# Minibinder design against a peptidase A2 domain

The target is a peptidase A2 domain-containing protein from an Anaerolineae bacterium.

Target sequence: MSTRIHLAISKKPARDDPSVIVTRLFTWALFRTFEGIAEPYRAIVDTGAPTSLIPYKIWRHCPVLTLKDIVIQGIADCEECDLPVIEGVIKCTLSDGYTMLPELVIRAHLASEGSDVPLLLGFDAMLERMSLYCAVWDNEAYLELPGNTNK

Starting binder sequence: QLRLTAKTMKKFYKSRIKQYKESGSKSSKALLKALKPKYMAQLAEDGDDSEDARELRALLEAV

Backbone model:
């Protein structure tokens, strides 16, 4: 039996052009901390991201398996534009507040302290395992994790 | 199996209220209706009398 969570559809004017409406999909992501308590964070469901991006303020409290250090450079040749990250493995759970998906083990880019980045949910070990339904015109979107419902 | 805390439930409920105010969508309204009894039952089962639990109960009981 599959498990489904509803996504929040956000429509807001673009900052640099109010005549353009930007649509984004959000869900809550909960990360298990060393203390065992999952704190919820608002996350963007990003089908343009191969790898999830997790802010330092989130993963600093979580068990992670670090794999390697990476620096993601910006378009300009500029050190202050670099985004230093750690490639790592972390556990998270997605929820719409009513239903919680089973806990996932994902590979993600863990942003360094001082980086101000959004929480992005990408394909690797996360969205690639799910169905995404998005009917903006009908104000409906959801993620669905198919497959085994055995405990 | 993760269990929602009163702090988390309060955050979720406030966010859903905001989404309903901004969009007026039927899905947001339906989710708010479903969340109220679910969170009330969870608060009663937990027996939590923290500030977050009291604030959440107040939010759930508001019309």
């Amino acid at each position: 039996m599959s498990t489904r969570i509803h996504l929040a559809i956000s429509k807001k004017p673009a900052r640099d052009d109010p005549s353009v409406i930007v649509t984004r999909l959000f869900t809550w992501a909960l990360f298990r901390t060393f203390e065992g308590i999952a704190e919820p964070y608002r996350a963007i469901v990003d089908t343009g991201a191969p790898t999830s991006l997790i802010p330092y303020k989130i993963w600093r409290h979580c068990p992670v398996l670090t794999l390697k250090d990476i620096v993601i450079q910006g378009i300009a040749d500029c050190e202050e534009c670099d985004l230093p990250v750690i490639e790592g493995v972390i556990k998270c759970t997605l929820s719409d507040g009513y239903t919680m998906l089973p806990e996932l083990v994902i590979r993600a880019h863990l942003a360094s302290e001082g980086s101000d980045v959004p929480l992005l949910l990408g394909f690797d070990a996360m969205l690639e395992r799910m169905s995404l339904y998005c009917a903006v015109w009908d104000n409906e979107a959801y993620l669905e994790l198919p497959g085994n419902t055995n405990k | 199996q993760l269990r929602l805390t009163a702090k988390t439930m309060k955050k979720f409920y406030k966010s859903r209220i905001k989404q309903y105010k901004e969009s007026g969508s039927k899905s947001s309204k339906a989710l708010l209706k479903a969340l109220k009894p679910k969170y009330m039952a969870q608060l009663a089962e937990d027996g939590d009398d923290s500030e977050d639990a009291r604030e959440l109960r107040a939010l759930l009981e508001a019309v």

All structures and binding outcomes here come from computational prediction, and none is measured in an experiment.

## Helix 1 and the flanking loops

Q: Binder S15, in helix 1, rests against target W28. What does S15M do?

A: Predicted binding is reduced. The variant has no reliable pose, so its contacts are unknown, but methionine may be too bulky beside the tryptophan ring.

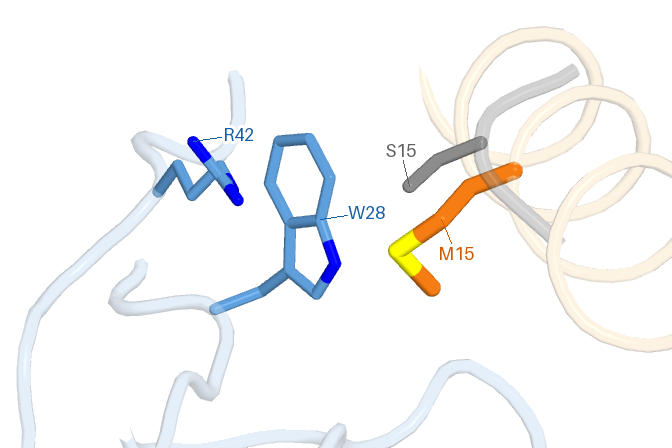
S15M near target W28 and R42, with the old side chain gray, the new one orange and target residues blue. The close-ups each come from a single predicted structure, whose polar contacts are dashed; some don't hold up in repeat predictions, and the text doesn't count them.

Q: Binder L2 packs against target R32, A38, T93 and M100, R16 hydrogen-bonds to the target D96 backbone, and Q19 and S25 touch target A8 and N139, respectively. How do L2D, R16K, Q19V and S25Y fare together?

A: They come out behind in the prediction, with no dependable pose. Aspartate may suit leucine's partly nonpolar site poorly, though no replacement is isolated.

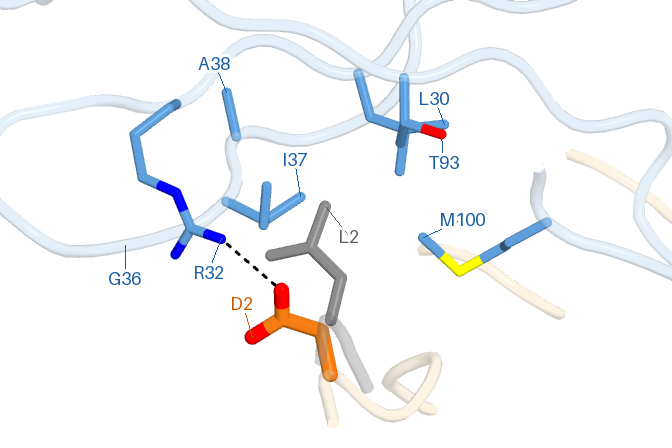
L2D near target R32, A38, T93 and M100.

## Helix 2

Q: Binder K38 lies against target Y98 and hydrogen-bonds to its backbone. What about K38R?

A: It is predicted to be neutral and is not kept. Arginine preserves both contacts and adds another hydrogen bond to Y98, while binder Q19 gains one to the target I9 backbone. Either long, positive side chain seems to serve.

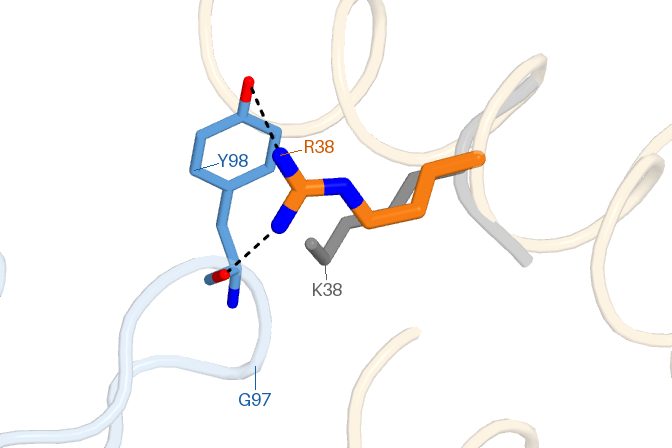
K38R beside target G97 and Y98.

Q: Binder Q19 touches target A8, while binder A34 and L35 meet target Y98. What follows from Q19M, A34H and L35I?

A: Predicted affinity is lower, and the binder's placement is uncertain. Histidine or the branched isoleucine might fit awkwardly against Y98.

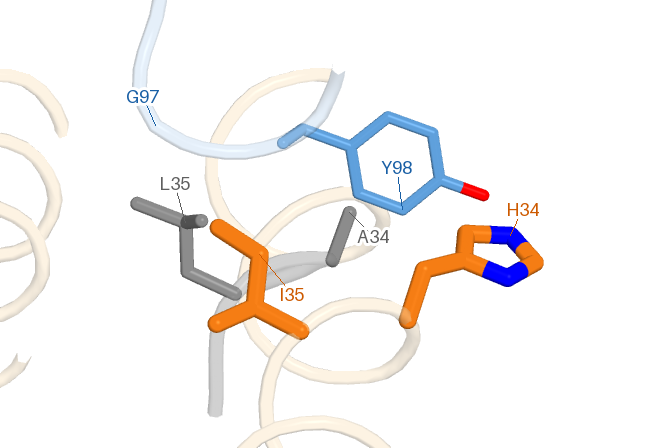
L35I and A34H beside target G97 and Y98.

Q: Binder L31 packs against target H6. How does L31V compare?

A: It is predicted to destabilize the complex, and no trustworthy pose emerges. Valine is shorter and less favorable in helices, so lost reach or a weakened helix could be responsible.

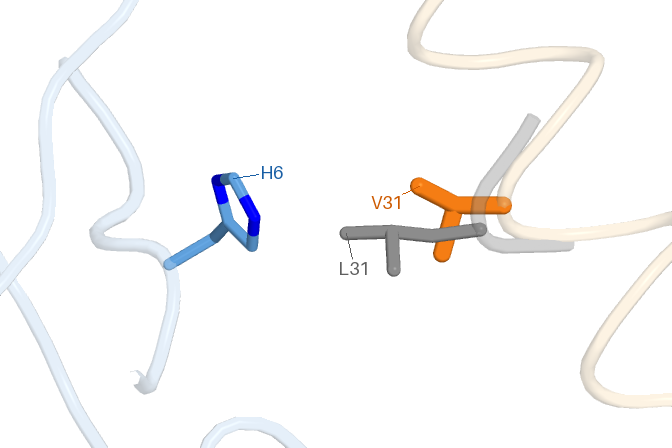
L31V beside target H6.

## The N-terminus and the face around target W28

Q: Binder F12 contacts target W28, L30, P40 and G97, while binder L2, S15 and R16 lie by target M100, W28 and D96, respectively. What do L2F, F12W, S15K and R16N do?

A: The variant falls behind in the prediction, without a settled pose. Three side chains grow at once, which may crowd the interface.

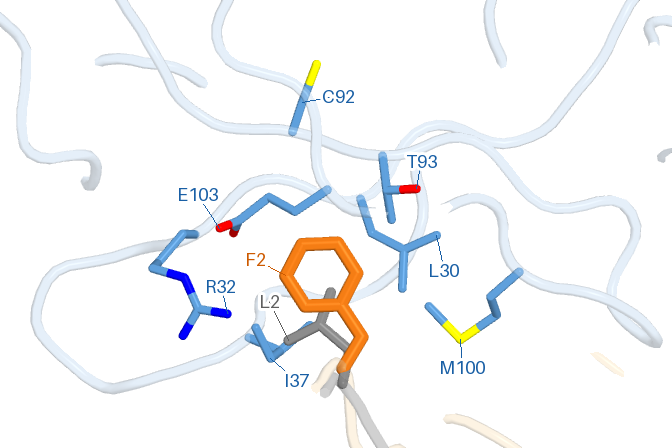
L2F near target L30, R32, T93 and M100.

Q: Binder L4 touches target M100, and binder S25 touches target N139. Binder K11 lies on target W28 and hydrogen-bonds to the P40 backbone. What about L4W, K11W and S25I?

A: They are predicted to be deleterious, and the contacts cannot be read reliably. Two tryptophans add considerable bulk, and lysine's hydrogen-bonding amine is lost, so either could contribute.

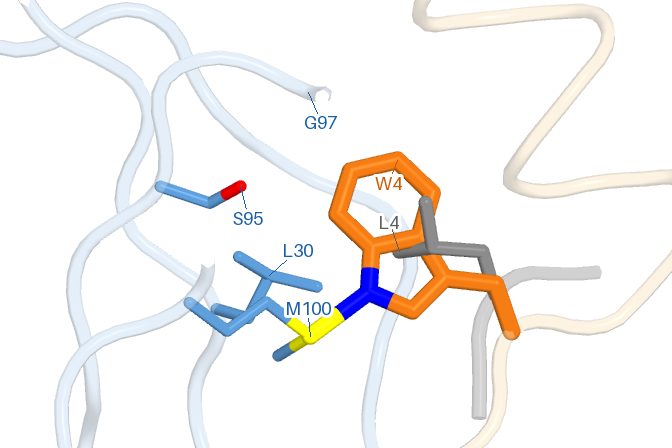
L4W near target L30, G97 and M100.

Q: Binder S15 meets target W28, and in helix 2, S27 grazes target N139 and L35 packs against target Y98. How do S15F, S27K and L35K fare?

A: Predicted binding is reduced, again with an uncertain pose. A larger residue at 15 is a recurring suspect, though putting a charge at 35 may also hurt.

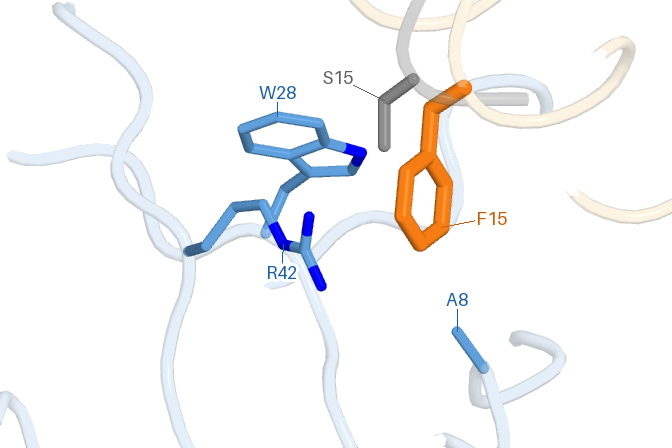
S15F near target A8, W28 and R42.

## Along the target loop from D96 to Y98

Q: Binder K11 and S15 contact target W28, S27 brushes target N139, and K38 engages target Y98. What do K11A, S15Q, S27Q and K38V do?

A: Predicted affinity is much lower, and no convincing pose is found. Alanine and valine cannot make the lysines' side-chain hydrogen bonds to the target backbone, a plausible part of the cost.

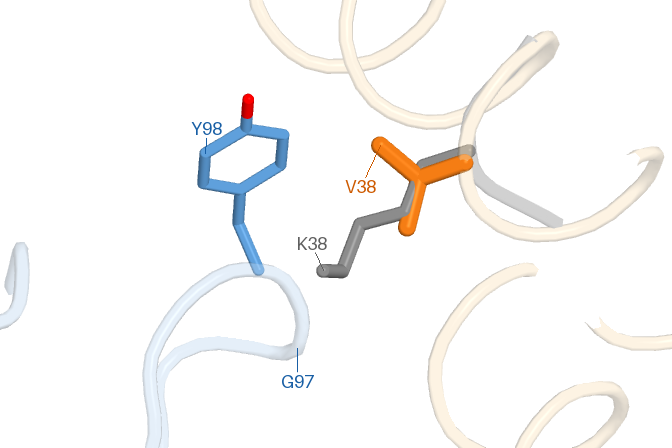
K38V overlaid on the earlier design's pose, beside target G97 and Y98.

Q: Binder K38 hydrogen-bonds to the target Y98 backbone. What happens with K38E alone?

A: It comes out far behind in the prediction and lacks a reliable pose. Lysine and arginine can donate a hydrogen bond to a backbone carbonyl, whereas charged glutamate cannot, which probably matters here.

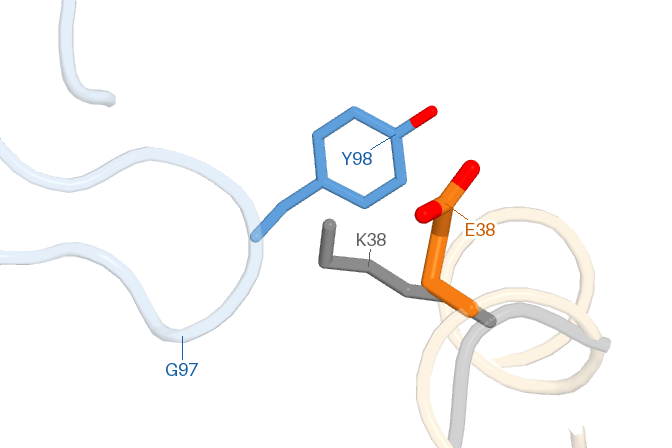
K38E overlaid on the earlier design's pose, beside target G97 and Y98.

Q: Binder R16 hydrogen-bonds to the target D96 backbone. What does R16N do by itself?

A: Predicted binding is improved, and this variant becomes the running best. N16 only grazes D96. Binder L35 gains contact with target G97, while binder L2 leaves target R32 and K38 loses its backbone hydrogen bond. These contacts do not explain the gain. The earlier variant containing R16N was presumably held back by its other replacements.

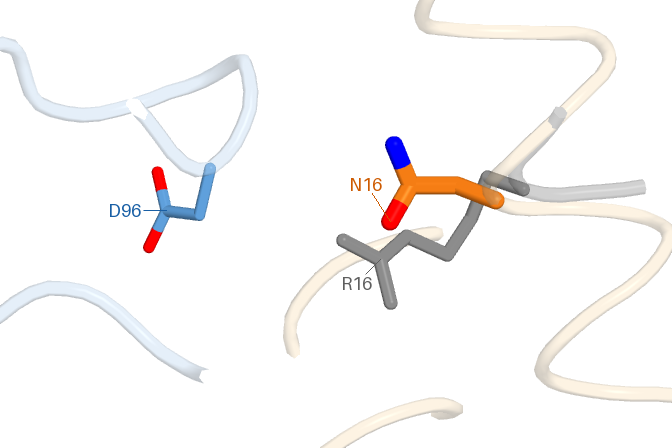
R16N beside target D96.

## Helix packing and the edges of the interface

Q: Binder F12 sits among target W28, L30, P40 and G97, S15 touches target W28, and A34 touches target Y98. What about F12M, S15G and A34K?

A: Predicted affinity is much higher, and all three join the running best. M12 keeps its predecessor's partners except L30, G15 scarcely meets W28, and K34 lies against Y98. Binder L2 reaches target L30, T8 hydrogen-bonds to the target A38 backbone, and K11 packs on target P40, though L31 loses target Y98. Less bulk at 12 and 15 may let helix 1 settle better, but the credit cannot be divided.

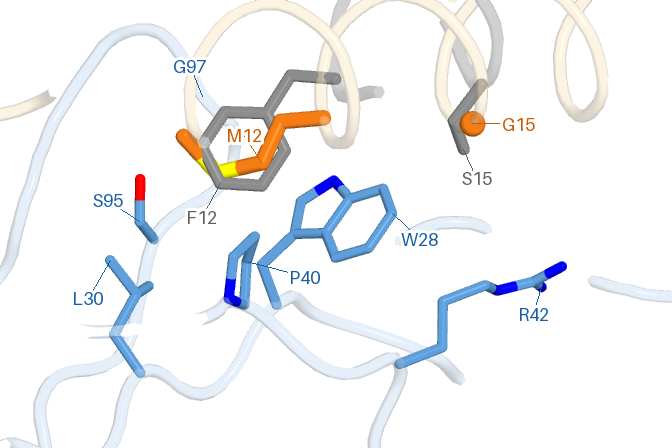
F12M and S15G near target W28, L30, P40 and G97.

Q: Binder K7 brushes target E39, S25 touches target N139, and K34 lies on target Y98. How do K7G, S25L and K34D compare?

A: They are predicted to destabilize the complex greatly. G7 makes no lasting contact, L25 and D34 keep their partners, and binder L2 loses target L30. Glycine may loosen helix 1, and removing positive charge may also cost.

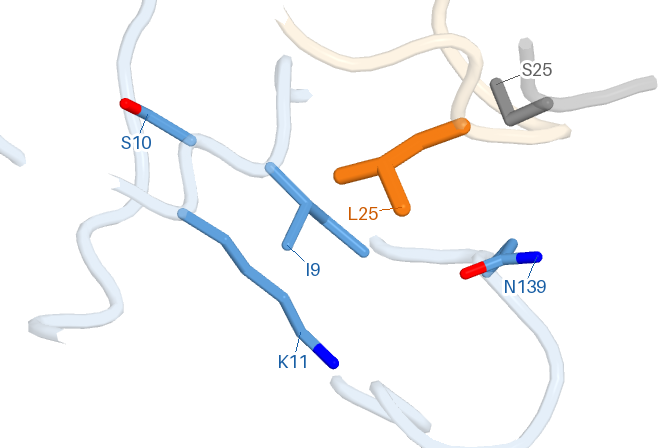
S25L near target I9, S10, K11 and N139.

Q: Binder M12 packs against target W28, P40 and G97. What does M12Y do?

A: Predicted binding is sharply reduced. Tyrosine keeps those partners and adds target S95, but binder L4 loses target M100, and the hydrogen bonds from binder T8 to target A38 and binder N16 to target W28 disappear. A rigid ring probably displaces the helix, whereas flexible methionine can adapt.

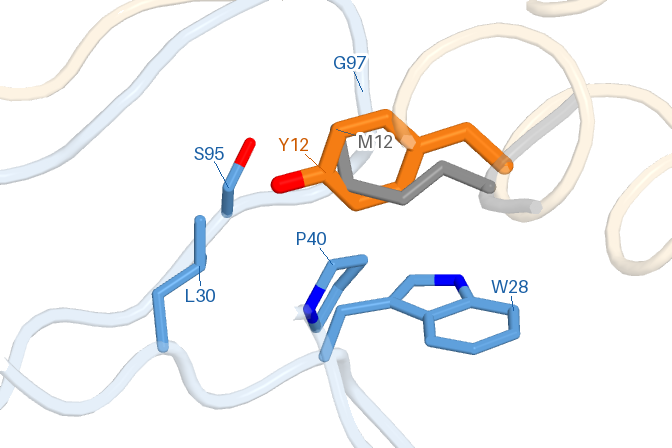
M12Y among target W28, P40, S95 and G97.

Q: Binder L2 contacts target L30, R32, A38, T93 and M100. How does L2V fare?

A: Predicted binding is essentially unchanged, and the running best keeps leucine. Valine touches only M100, suggesting that the other contacts of this terminal loop residue contribute little.

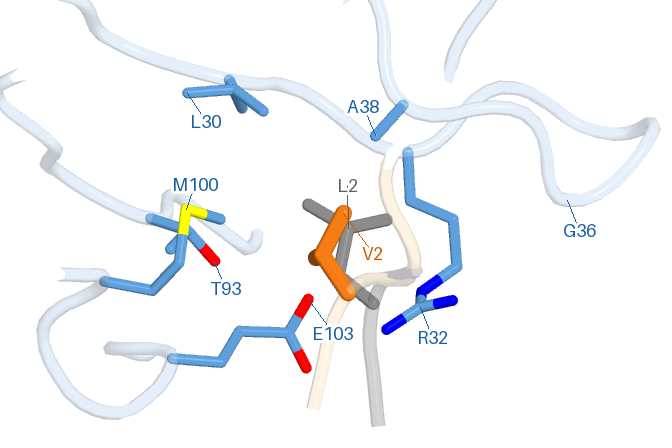
L2V near target L30, R32, A38, T93 and M100.

Q: Binder T8 packs on target P40 and hydrogen-bonds to the A38 backbone. Binder N16 hydrogen-bonds to target W28 and the D96 backbone, and binder E22 forms a salt bridge with target K12. What about T8M, N16T and E22H?

A: The variant comes out behind in the prediction. M8 retains only P40, T16 and H22 make no stable contacts, and binder L2 loses target L30. The missing polar interactions are a likely cause, though none is tested alone.

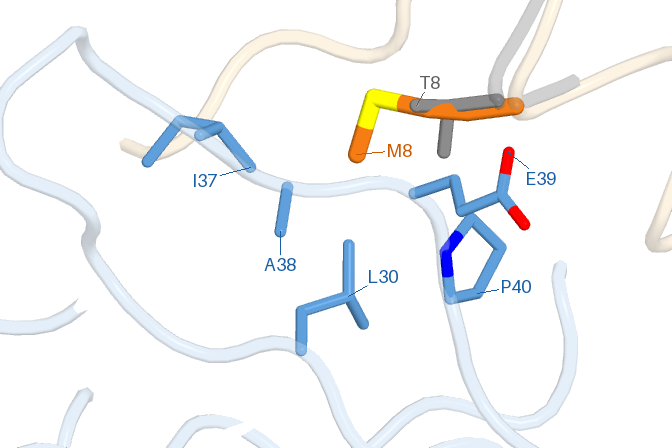
T8M near target A38, E39 and P40.

Q: Binder T8 contacts target A38 and P40. Binder Q19 packs on target A8 and hydrogen-bonds to target R42 and the I9 backbone. Binder S28 grazes target H6, and L35 meets target G97 and Y98. What do T8A, Q19V, S28M and L35M do?

A: They are predicted to be beneficial and are all kept. Binder A8 holds target P40, V19 and M28 both pack on target A8, and M35 keeps G97 and Y98, while binder L31 regains target Y98. Added nonpolar packing may outweigh the hydrogen bonds lost at 8 and 19. Q19V also appeared in a variant that fell behind, so its own effect is unclear.

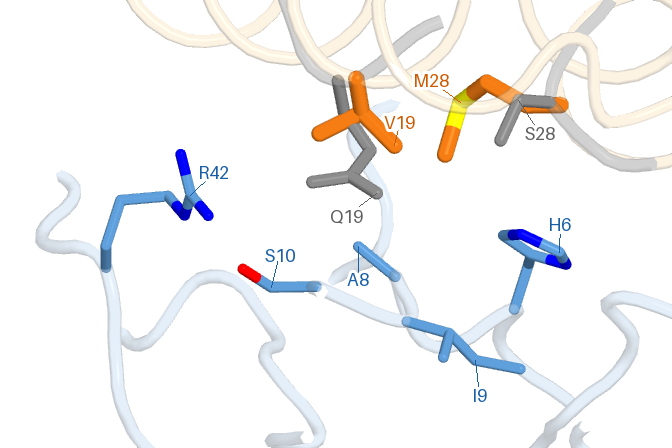
Q19V and S28M near target H6, A8, I9 and R42.

## The whole interface

This last variant is the overall best, with a confidently modelled interface and much higher predicted affinity than the start. It carries T8A, F12M, S15G, R16N, Q19V, S28M, A34K and L35M.

Final binder sequence: QLRLTAKAMKKMYKGNIKVYKESGSKSMKALLKKMKPKYMAQLAEDGDDSEDARELRALLEAV

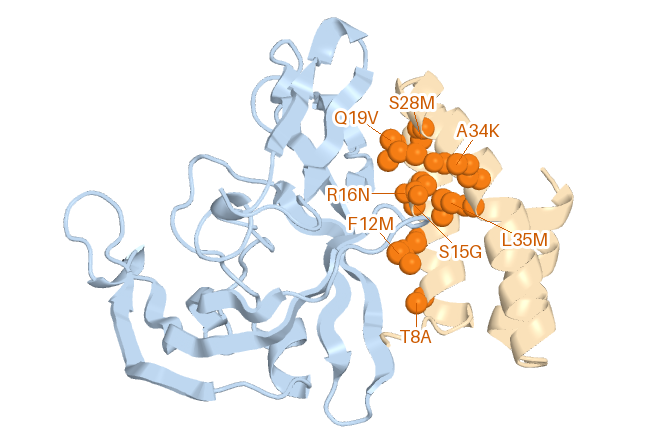
The final complex, with the target pale blue, the binder pale orange and side chains that differ from the start as orange spheres.

Against target W28 and P40, the predictions favor flexible methionine at binder position 12 and very little bulk at 15, with K11 and N16 supplying hydrogen bonds. Along the target loop from D96 to Y98, they favor leucine at 31 and a long, positive hydrogen-bond donor at 38, accompanied in the best design by K34, M35 and Y39. Nonpolar residues at binder positions 19 and 28 cover target A8, while position 2 accepts leucine or valine near target M100.

The clearest replacements to avoid, each predicted to be deleterious on its own, are methionine at 15, tyrosine at 12, valine at 31 and glutamate at 38.